# Antibody variants against a four-helix bundle copper-binding protein

The target is a four-helix bundle copper-binding protein: MRNEKLIHALGNCINHCNYCADACLDEENVKMMVKCIRTDRVCAEVCAALNQVLSTNYKDVQGLIDYCIKVCNACADECGKHDHKHCKDCAKACRECAEACKQYAA

The starting antibody Fv, with its heavy chain (HC) and light chain (LC) each numbered sequentially: VH: QVQLVQSGAEVKKPGASVKVSCKASGYTFTDHALEWVRQAPRQGLEWMGEILPLVGLVRLNQKFKDRVTMTRDTSTSTVYMELSSLRSEDTAVYYCARDLVQDGEEYWGQGTLVTVSS VL: DIVMTQTPLSLSVTPGQPASISCRSSQSLVYEDGDQFLYWYLHKPGQPPQLLIYEASNRASGVPDRFSGSGSGTDFTLKISRVEAEDVGVYYCMQMSSLPYTFGGGTKVEIK

This is the structural model for those sequences.
């Protein structure tokens, strides 16, 4: 599969972001989690879009990659503010995804 | 500048409903929870519930669960609190407030007097 | 529901003198990370409530340093080191540890 390493990192990031957003809704302190939920939802959508495009032979992807890096790092920053396991795991997955995106070579 | 502007005072009869609006401005509406608090004459403060506009999650004081509906309209940055089956003891000033976000800032609407009289 | 008990019910204070208000919760308000979901409000006539102290001991933005909060677990105190005329009103403690959020019964502070 073309771009397999990056597609796997994106998939892992998508899963962690979706899980984290959902798990935040079950926390007693959910009102403190609103920005985390937002960034998780945005990050999951952007990562999904890039993942699907990278599965094709379409080559003009650098703009989406750059935006994905920005969004993944923002998500990691926000999730990293919280001590919940799902937030810490999501932040780690987002950082790893951003690094995988930086290593993309057309 | 953060502002919460509530709808005007209302006079209602027992058994009716009232819907109080709270229009938010000066911040990203969906980034913060909004709280509803009331104070009846010569009484303390009472929390009624909250809404998280981003997802529409509503958490209510069980005392009001069957009588309160909270909604939001993200296109107008407005939350609504509707209290049904009004009783005279529901006469109060109703406040909306933007919930604390870790930095110690909290903002309140001006209050809405709801009077329930026969 | 967590019951919040405030004492005293009222205070009459000479300007410039200290004041102290006690709040006791029926359950511990300590969060997993050691933070405490205890808040202090001042409600002046004709105005909305004003946040003074958040998470037991942190002053809210714009609140003078003569206000301080302390305590842990179930016993909390608001102190005003020197009461001024503008400090008149009803003070409430509030917990946001468990639903429903609950306020104490209030402490009326007056200048004598």
């Amino acid at each position: 599969m073309r771009n397999e390493k990056l597609i796997h990192a994106l998939g892992n990031c998508i899963n962690h972001c979706n899980y984290c957003a959902d798990a935040c809704l079950d926390e007693e302190n959910v009102k403190m989690m609103v920005k985390c939920i937002r960034t998780d939802r945005v990050c999951a959508e952007v990562c999904a879009a890039l993942n699907q495009v990278l599965s094709t032979n379409y080559k003009d992807v650098q703009g989406l990659i750059d935006y994905c890096i920005k969004v993944c790092n923002a998500c990691a920053d926000e999730c990293g503010k919280h001590d919940h396991k799902h937030c810490k795991d999501c932040a780690k997955a987002c950082r790893e995804c951003a690094e995988a995106c930086k290593q993309y070579a057309a | 500048q953060v502002q919460l502007v509530q709808s005007g005072a209302e006079v209602k009869k027992p058994g009716a409903s009232v819907k109080v609006s709270c229009k938010a401005s000066g911040y990203t509406f969906t980034d913060h929870a909004l709280e509803w608090v009331r104070q009846a004459p010569r009484q303390g403060l009472e929390w009624m519930g909250e809404i998280l506009p981003l997802v529409g999650l509503v958490r209510l004081n069980q005392k009001f669960k069957d009588r309160v509906t909270m909604t939001r309209d993200t296109s107008t940055s407005t939350v609504y609190m509707e209290l049904s089956s009004l009783r005279s003891e529901d006469t109060a000033v109703y406040y909306c407030a933007r919930d604390l976000v870790q930095d110690g800032e909290e903002y309140w609407g001006q209050g809405t007097l709801v009077t329930v009289s026969s | 529901d967590i019951v919040m008990t405030q004492t005293p019910l009222s205070l009459s204070v000479t300007p410039g003198q200290p004041a102290s208000i006690s709040c006791r919760s029926s359950q511990s308000l300590v969060y997993e990370d050691g933070d405490q979901f205890l808040y202090w409000y001042l409600h002046k006539p004709g105005q909305p409530p004003q946040l003074l102290i958040y998470e037991a001991s942190n002053r809210a933005s714009g609140v003078p340093d003569r206000f301080s909060g302390s305590g842990s677990g179930t016993d909390f105190t608001l102190k005003i080191s020197r009461v001024e005329a503008e400090d008149v009103g009803v003070y409430y403690c509030m917990q946001m540890s468990s639903l429903p959020y609950t306020f104490g019964g209030g402490t009326k502070v007056e200048i004598k």

Nothing here was measured in an experiment; the structures and binding effects are all computational predictions.

1. The first variant is HC Leu54→Val, in CDR-H2, where the leucine rests against the target's Val34, Ile37 and Arg38. The model reports impaired binding, so the starting sequence remains the working design. The valine cannot be placed reliably, but a plausible explanation is that its shorter side chain fails to reach across this patch of helix.

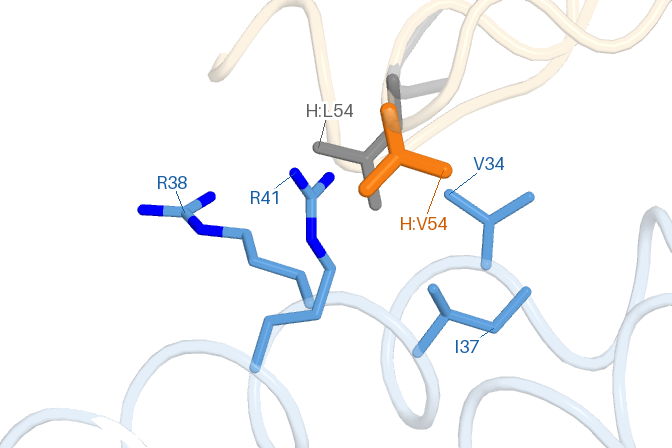
HC Leu54→Val, with the old side chain in gray, the new one in orange, and target Val34, Ile37, Arg38 and Arg41 in blue. Each close-up shows one of several predicted models, with close polar atoms joined by dashes; the text goes by what most predictions agree on, which may be fewer bonds.

2. LC Met96→Gln changes a CDR-L3 residue that only grazes target Lys31. Introduced into the binder, it improves the predicted affinity and joins the working design. The glutamine forms a hydrogen bond to Lys31. That probably explains the gain: glutamine is about as long as methionine, but its amide oxygen is a much better partner for a charged amino group.

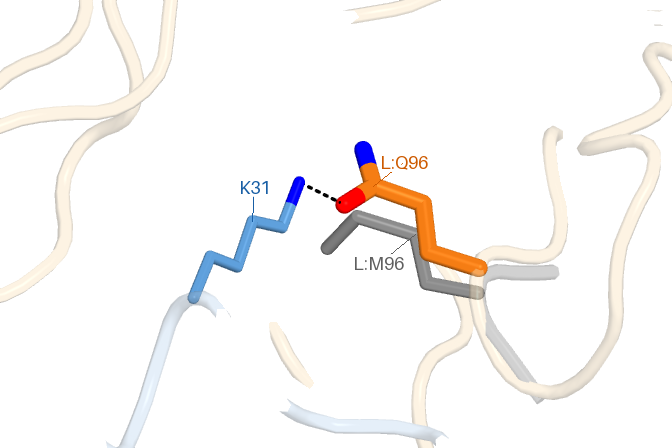
LC Met96→Gln beside target Lys31.

3. HC Thr30→Val replaces a CDR-H1 threonine that hydrogen-bonds to target Arg38 through both backbone and side chain. If the binder acquires this change, the complex is expected to be less stable, so threonine stays. The valine loses those bonds and merely brushes target Val34. Elsewhere, HC Gln102 meets target Lys35, and LC Glu32 comes near the similarly charged target Glu27. Valine is almost the same shape as threonine, which points to the missing hydroxyl as the likely cause.

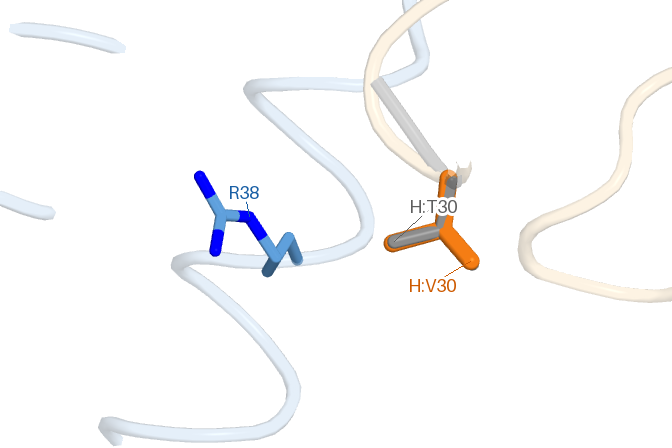
HC Thr30→Val beside target Arg38.

4. HC Glu106→Asp shortens a CDR-H3 residue that has no lasting contact with the target. Following this change, the modelled complex is far less stable, and the variant is dropped. The aspartate makes no lasting contact either, while HC Gln102 now lies against target Met32. These contacts do not explain the loss, though an indirect effect on loop shape is possible.

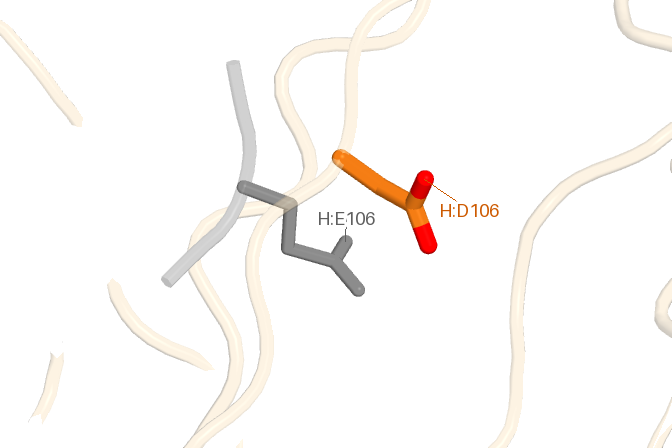
HC Glu106→Asp, with no target residue near enough to show.

5. Next comes HC Thr30→Gln + HC Glu35→Tyr + LC Ser97→Lys + LC Ser98→Asn. HC Thr30 hydrogen-bonds to target Arg38, HC Glu35 forms a salt bridge with target Lys31, and the CDR-L3 serines skim target Glu28. The predicted outcome is a large loss of affinity, and none of the changes is kept. The new side chains have no dependable modelled positions. Trading an acidic partner of Lys31 for a bulky ring could be costly, but the variant cannot single out one change.

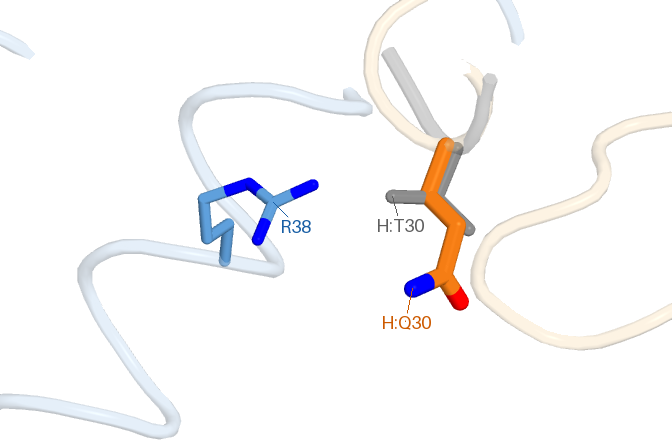
HC Thr30→Gln beside target Arg38.

6. This variant combines HC Leu52→Met + HC Asp99→Glu + LC Ser97→Tyr + LC Leu99→His. HC Leu52, in CDR-H2, covers target Val30, Lys31 and Val34, and HC Asp99, in CDR-H3, leans on that same lysine. LC Ser97 grazes target Glu28, to which the backbone of LC Leu99 hydrogen-bonds. Carrying these changes, the binder is predicted to bind far more weakly than the working design, which stands. The resulting geometry is too uncertain to interpret, although every replacement is longer or bulkier and crowding is conceivable.

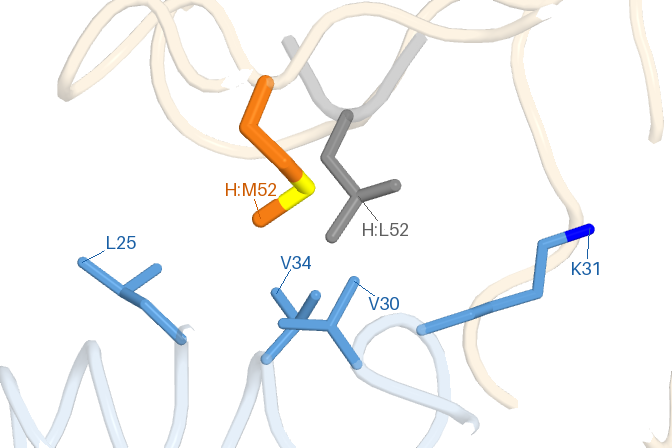
HC Leu52→Met with target Leu25, Val30, Lys31 and Val34.

7. HC Asp31→Thr + HC Ala33→Gly alters CDR-H1, where the aspartate forms a salt bridge with target Arg38 and the alanine sits against target Lys31. The model reports severely impaired binding, and the pair is set aside. Neither new residue can be located with confidence. Threonine lacks the negative charge, while glycine removes a methyl group and loosens the backbone, so either could contribute.

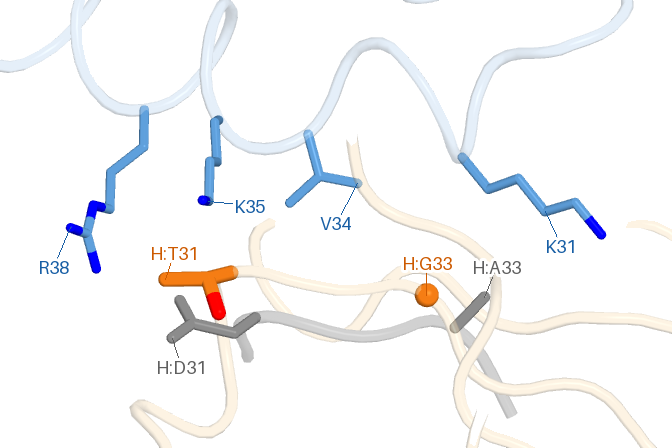
HC Asp31→Thr + HC Ala33→Gly with target Lys31, Val34, Lys35 and Arg38.

8. HC Asp31→Ser + HC Leu54→Ile changes two neighbours of target Arg38: the aspartate pairs with its charge, and the leucine lies against it and target Ile37. Introduced together, they give a much lower computed affinity and are not retained. No trustworthy pose emerges. Serine cannot make a salt bridge, and isoleucine, like the earlier valine, branches close to the backbone and may fit less well than leucine. Their separate effects are unknown.

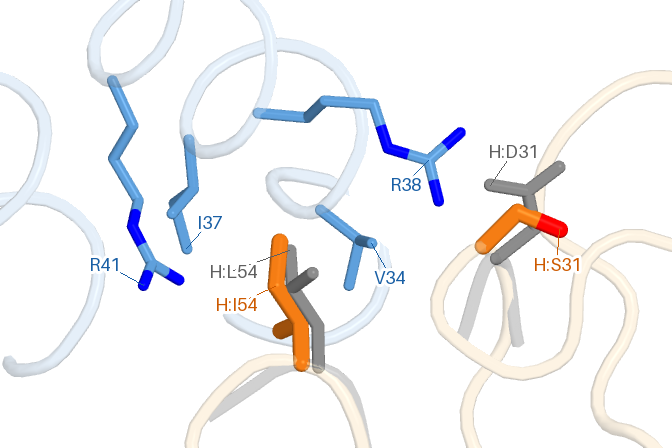
HC Asp31→Ser + HC Leu54→Ile with target Val34, Ile37, Arg38 and Arg41.

9. HC Asp31→Glu lengthens the salt-bridge partner of target Arg38 by one methylene group. With this change, the complex is expected to be less stable, so aspartate remains. The glutamate makes only glancing contact with target Val34 and Arg38, and LC Glu32 again approaches the negative target Glu27. Charge alone seems insufficient here: the carboxylate apparently also has to sit at the proper distance from the backbone.

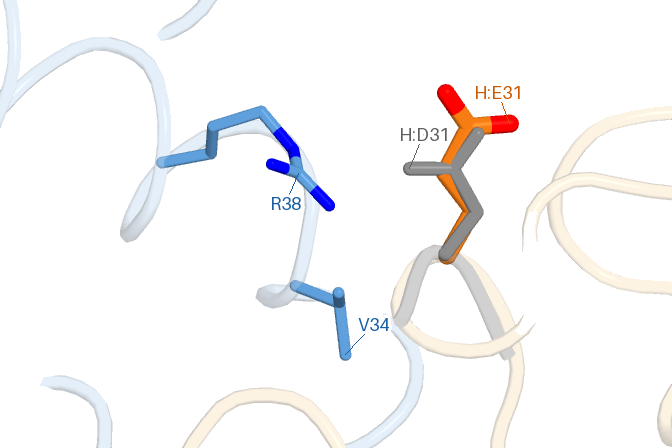
HC Asp31→Glu with target Val34 and Arg38.

10. HC Leu52→Tyr + LC Ser97→Arg replaces the leucine over target Val30, Lys31 and Val34 and the serine at the edge of target Glu28. Following these changes, the modelled complex is more stable, and the variant becomes the working design. The tyrosine keeps the leucine's packing and adds a hydrogen bond to the backbone of Lys31, while the arginine forms a salt bridge with Glu28. HC Val101 and HC Gln102 settle against target Lys31 and Lys35 respectively, although Lys31 loses its packing with HC Ala33 and its hydrogen bond from LC Gln96. Either new polar interaction could account for the gain.

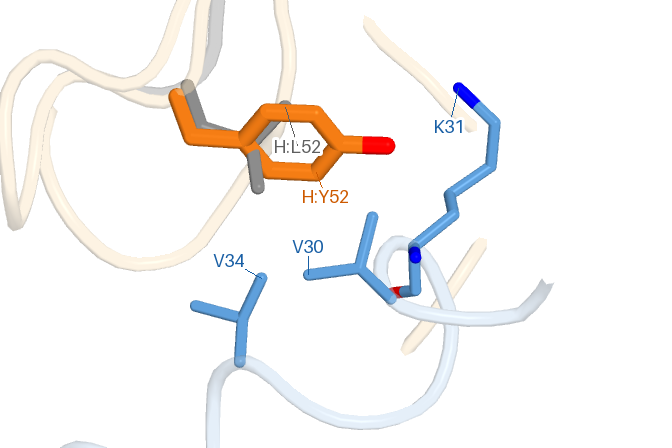
HC Leu52→Tyr with target Val30, Lys31 and Val34.

11. The next combination is HC Tyr52→Leu + LC Asp33→Lys + LC Phe37→Leu + LC Tyr101→Phe. HC Tyr52 has the contacts just described. In CDR-L1, Asp33 hardly reaches target Asp83 and Phe37 rests on target Met32; in CDR-L3, Tyr101 lies against target Lys31. The predicted outcome is a gain of affinity, and all four changes are carried forward. LC Lys33 lies along target Lys81 and makes a salt bridge and a backbone hydrogen bond with Asp83. LC Leu37 still meets Met32, HC Leu52 covers target Val30 and Val34, and LC Phe101 only skims target Asn29 and Lys31. Elsewhere, HC Ala33 regains Lys31, HC Arg59 adds hydrogen bonds to the target backbone at Leu25 and Glu27, and LC Tyr31 loses its bond to Asn29. Reversing the charge opposite Asp83 is an appealing explanation, but that change is not tested alone.

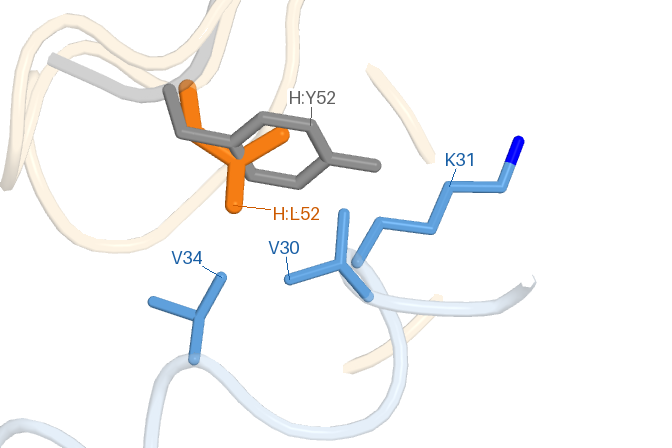
HC Tyr52→Leu with target Val30, Lys31 and Val34.

12. This variant is HC Asp31→Glu + HC Ala33→Gly + HC Asp99→Gly + LC Glu32→Ser. HC Asp31 pairs with target Arg38, and HC Ala33 and Asp99 touch target Lys31. LC Glu32 packs against target His82 and Asp83, hydrogen-bonding to the histidine and to the aspartate's backbone despite the nearby like charge. Carrying this set, the binder is predicted to fall far behind the working design, so the set is discarded. The new HC residues make only faint contact, and LC Ser32 keeps just the packing with Asp83. LC Phe101 moves against target Asn29, but HC Thr30 loses its backbone bond to Arg38, and HC Val55 and Arg59 lose their packing with target Leu25 and Val30. The damage probably has several sources.

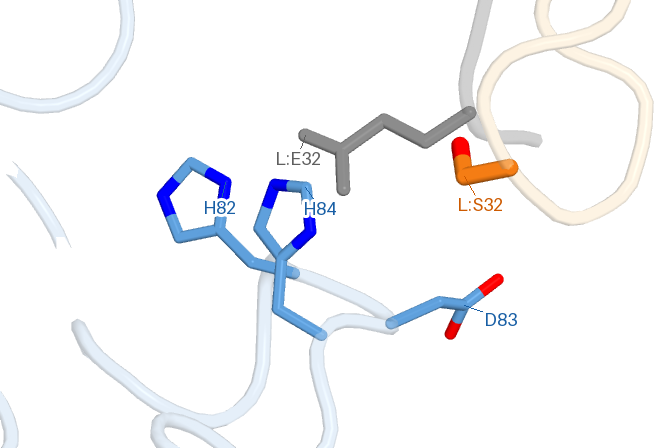
LC Glu32→Ser with target His82, Asp83 and His84.

13. HC Asp31→Ile puts a branched hydrocarbon in place of the acid paired with target Arg38. The model reports greatly impaired binding, and the working design is unchanged. Isoleucine rests against Arg38 without a salt bridge, HC Thr30 loses its hydrogen bonds to that arginine, and HC Leu52 slips off target Val30. HC Gln102 gains contacts with target Lys31, Val34 and Lys35, but these apparently cannot make up for the disrupted polar network.

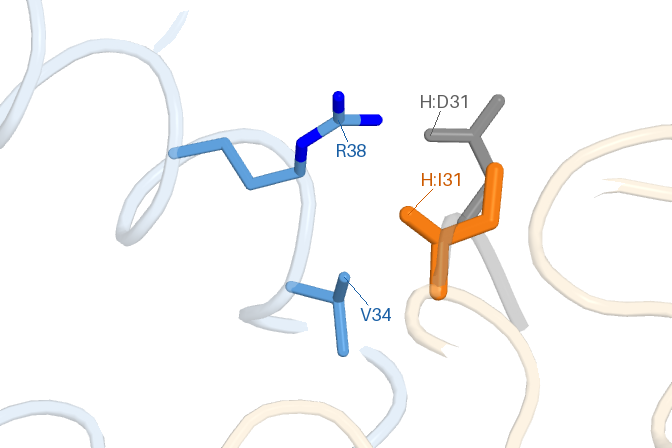
HC Asp31→Ile with target Val34 and Arg38.

14. HC Val55→Met + HC Arg59→Val + LC Arg97→Lys + LC Ser98→Tyr spans CDR-H2 and CDR-L3. HC Val55 touches target Leu25, while HC Arg59 lies on target Val30 and hydrogen-bonds to the backbone of Leu25, Glu27 and Glu28. LC Arg97 now bonds to target Asn29, and LC Ser98 grazes Glu28. Introduced together, the changes sharply reduce the predicted affinity and are rejected. The methionine still reaches Leu25, but the other new residues scarcely engage the target. HC Leu54 also loses target Ile37, and LC Tyr31 loses target Asn29 and His84. Removing HC Arg59 is a reasonable suspect, since a valine side chain cannot donate hydrogen bonds, but the other changes may share the blame.

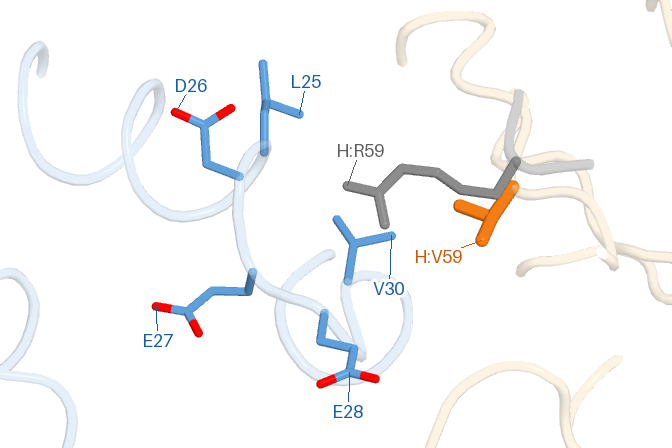
HC Arg59→Val with target Leu25, Asp26, Glu27, Glu28 and Val30.

15. HC Asp31→Met swaps the salt-bridge partner of target Arg38 for a flexible, neutral side chain. If the binder acquires it, the complex is expected to be less stable, so aspartate is kept. Methionine lies along target Lys35 and Arg38, but the salt bridge and the backbone bond from HC Thr30 are gone. As with isoleucine, packing seems a poor substitute for a well-placed charge.

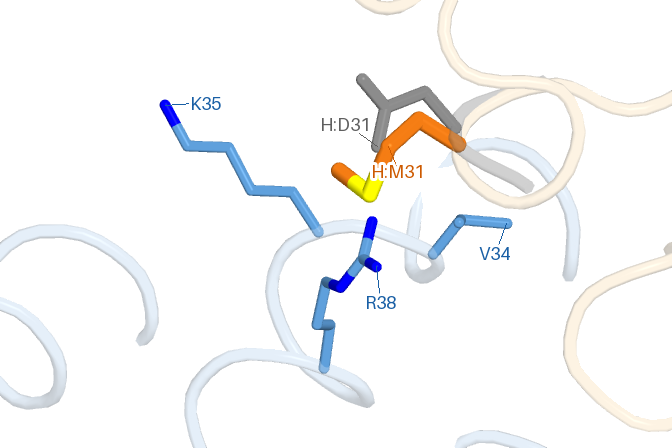
HC Asp31→Met with target Val34, Lys35 and Arg38.

The best design overall is variant 11: VH: QVQLVQSGAEVKKPGASVKVSCKASGYTFTDHALEWVRQAPRQGLEWMGEILPLVGLVRLNQKFKDRVTMTRDTSTSTVYMELSSLRSEDTAVYYCARDLVQDGEEYWGQGTLVTVSS VL: DIVMTQTPLSLSVTPGQPASISCRSSQSLVYEKGDQLLYWYLHKPGQPPQLLIYEASNRASGVPDRFSGSGSGTDFTLKISRVEAEDVGVYYCMQQRSLPFTFGGGTKVEIK

It differs from the start by LC Asp33→Lys + LC Phe37→Leu + LC Met96→Gln + LC Ser97→Arg + LC Tyr101→Phe. It is predicted to bind far better than the starting antibody, and its interface is modelled with confidence.

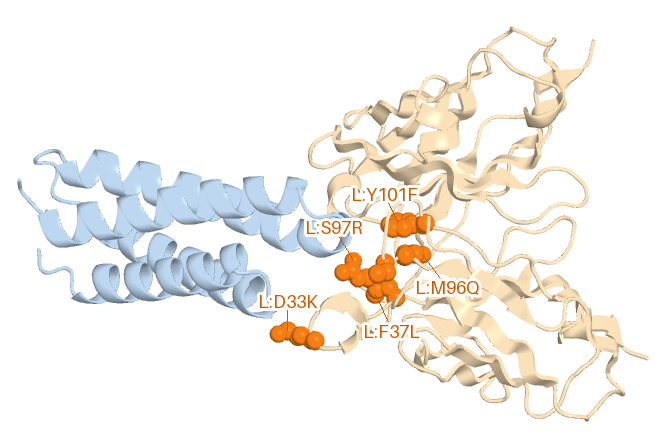
The whole final complex, with the target in pale blue, the binder in pale orange, and side chains that differ from the start as orange spheres.

What does this target want from a binder? At target Arg38, the predictions favor a short acid at HC 31, threonine's hydroxyl at HC 30 and leucine's reach at HC 54, each supported by single changes. Around target Lys31, they favor polar partners: glutamine at LC 96 helps on its own, and HC Glu35 and Glu50 supply salt bridges in the final model.

Other preferences rest on combined changes or on the modelled structure alone. Hydrophobic HC Leu52, Val55 and Leu57 cover the patch formed by target Leu25, Val30 and Val34, and LC Leu37 meets target Met32. Long basic side chains appear to suit the target's acidic loops, with HC Arg59 bonding to the backbone around Glu27, LC Arg97 to Asn29 and LC Lys33 to Asp83.

The predictions argue against lengthening or neutralizing HC Asp31 and, less directly, against stripping side chains from around target Lys31 or removing HC Arg59. They also favor leaving HC Glu106 alone, where even a conservative change without steady target contact carries a large computed cost.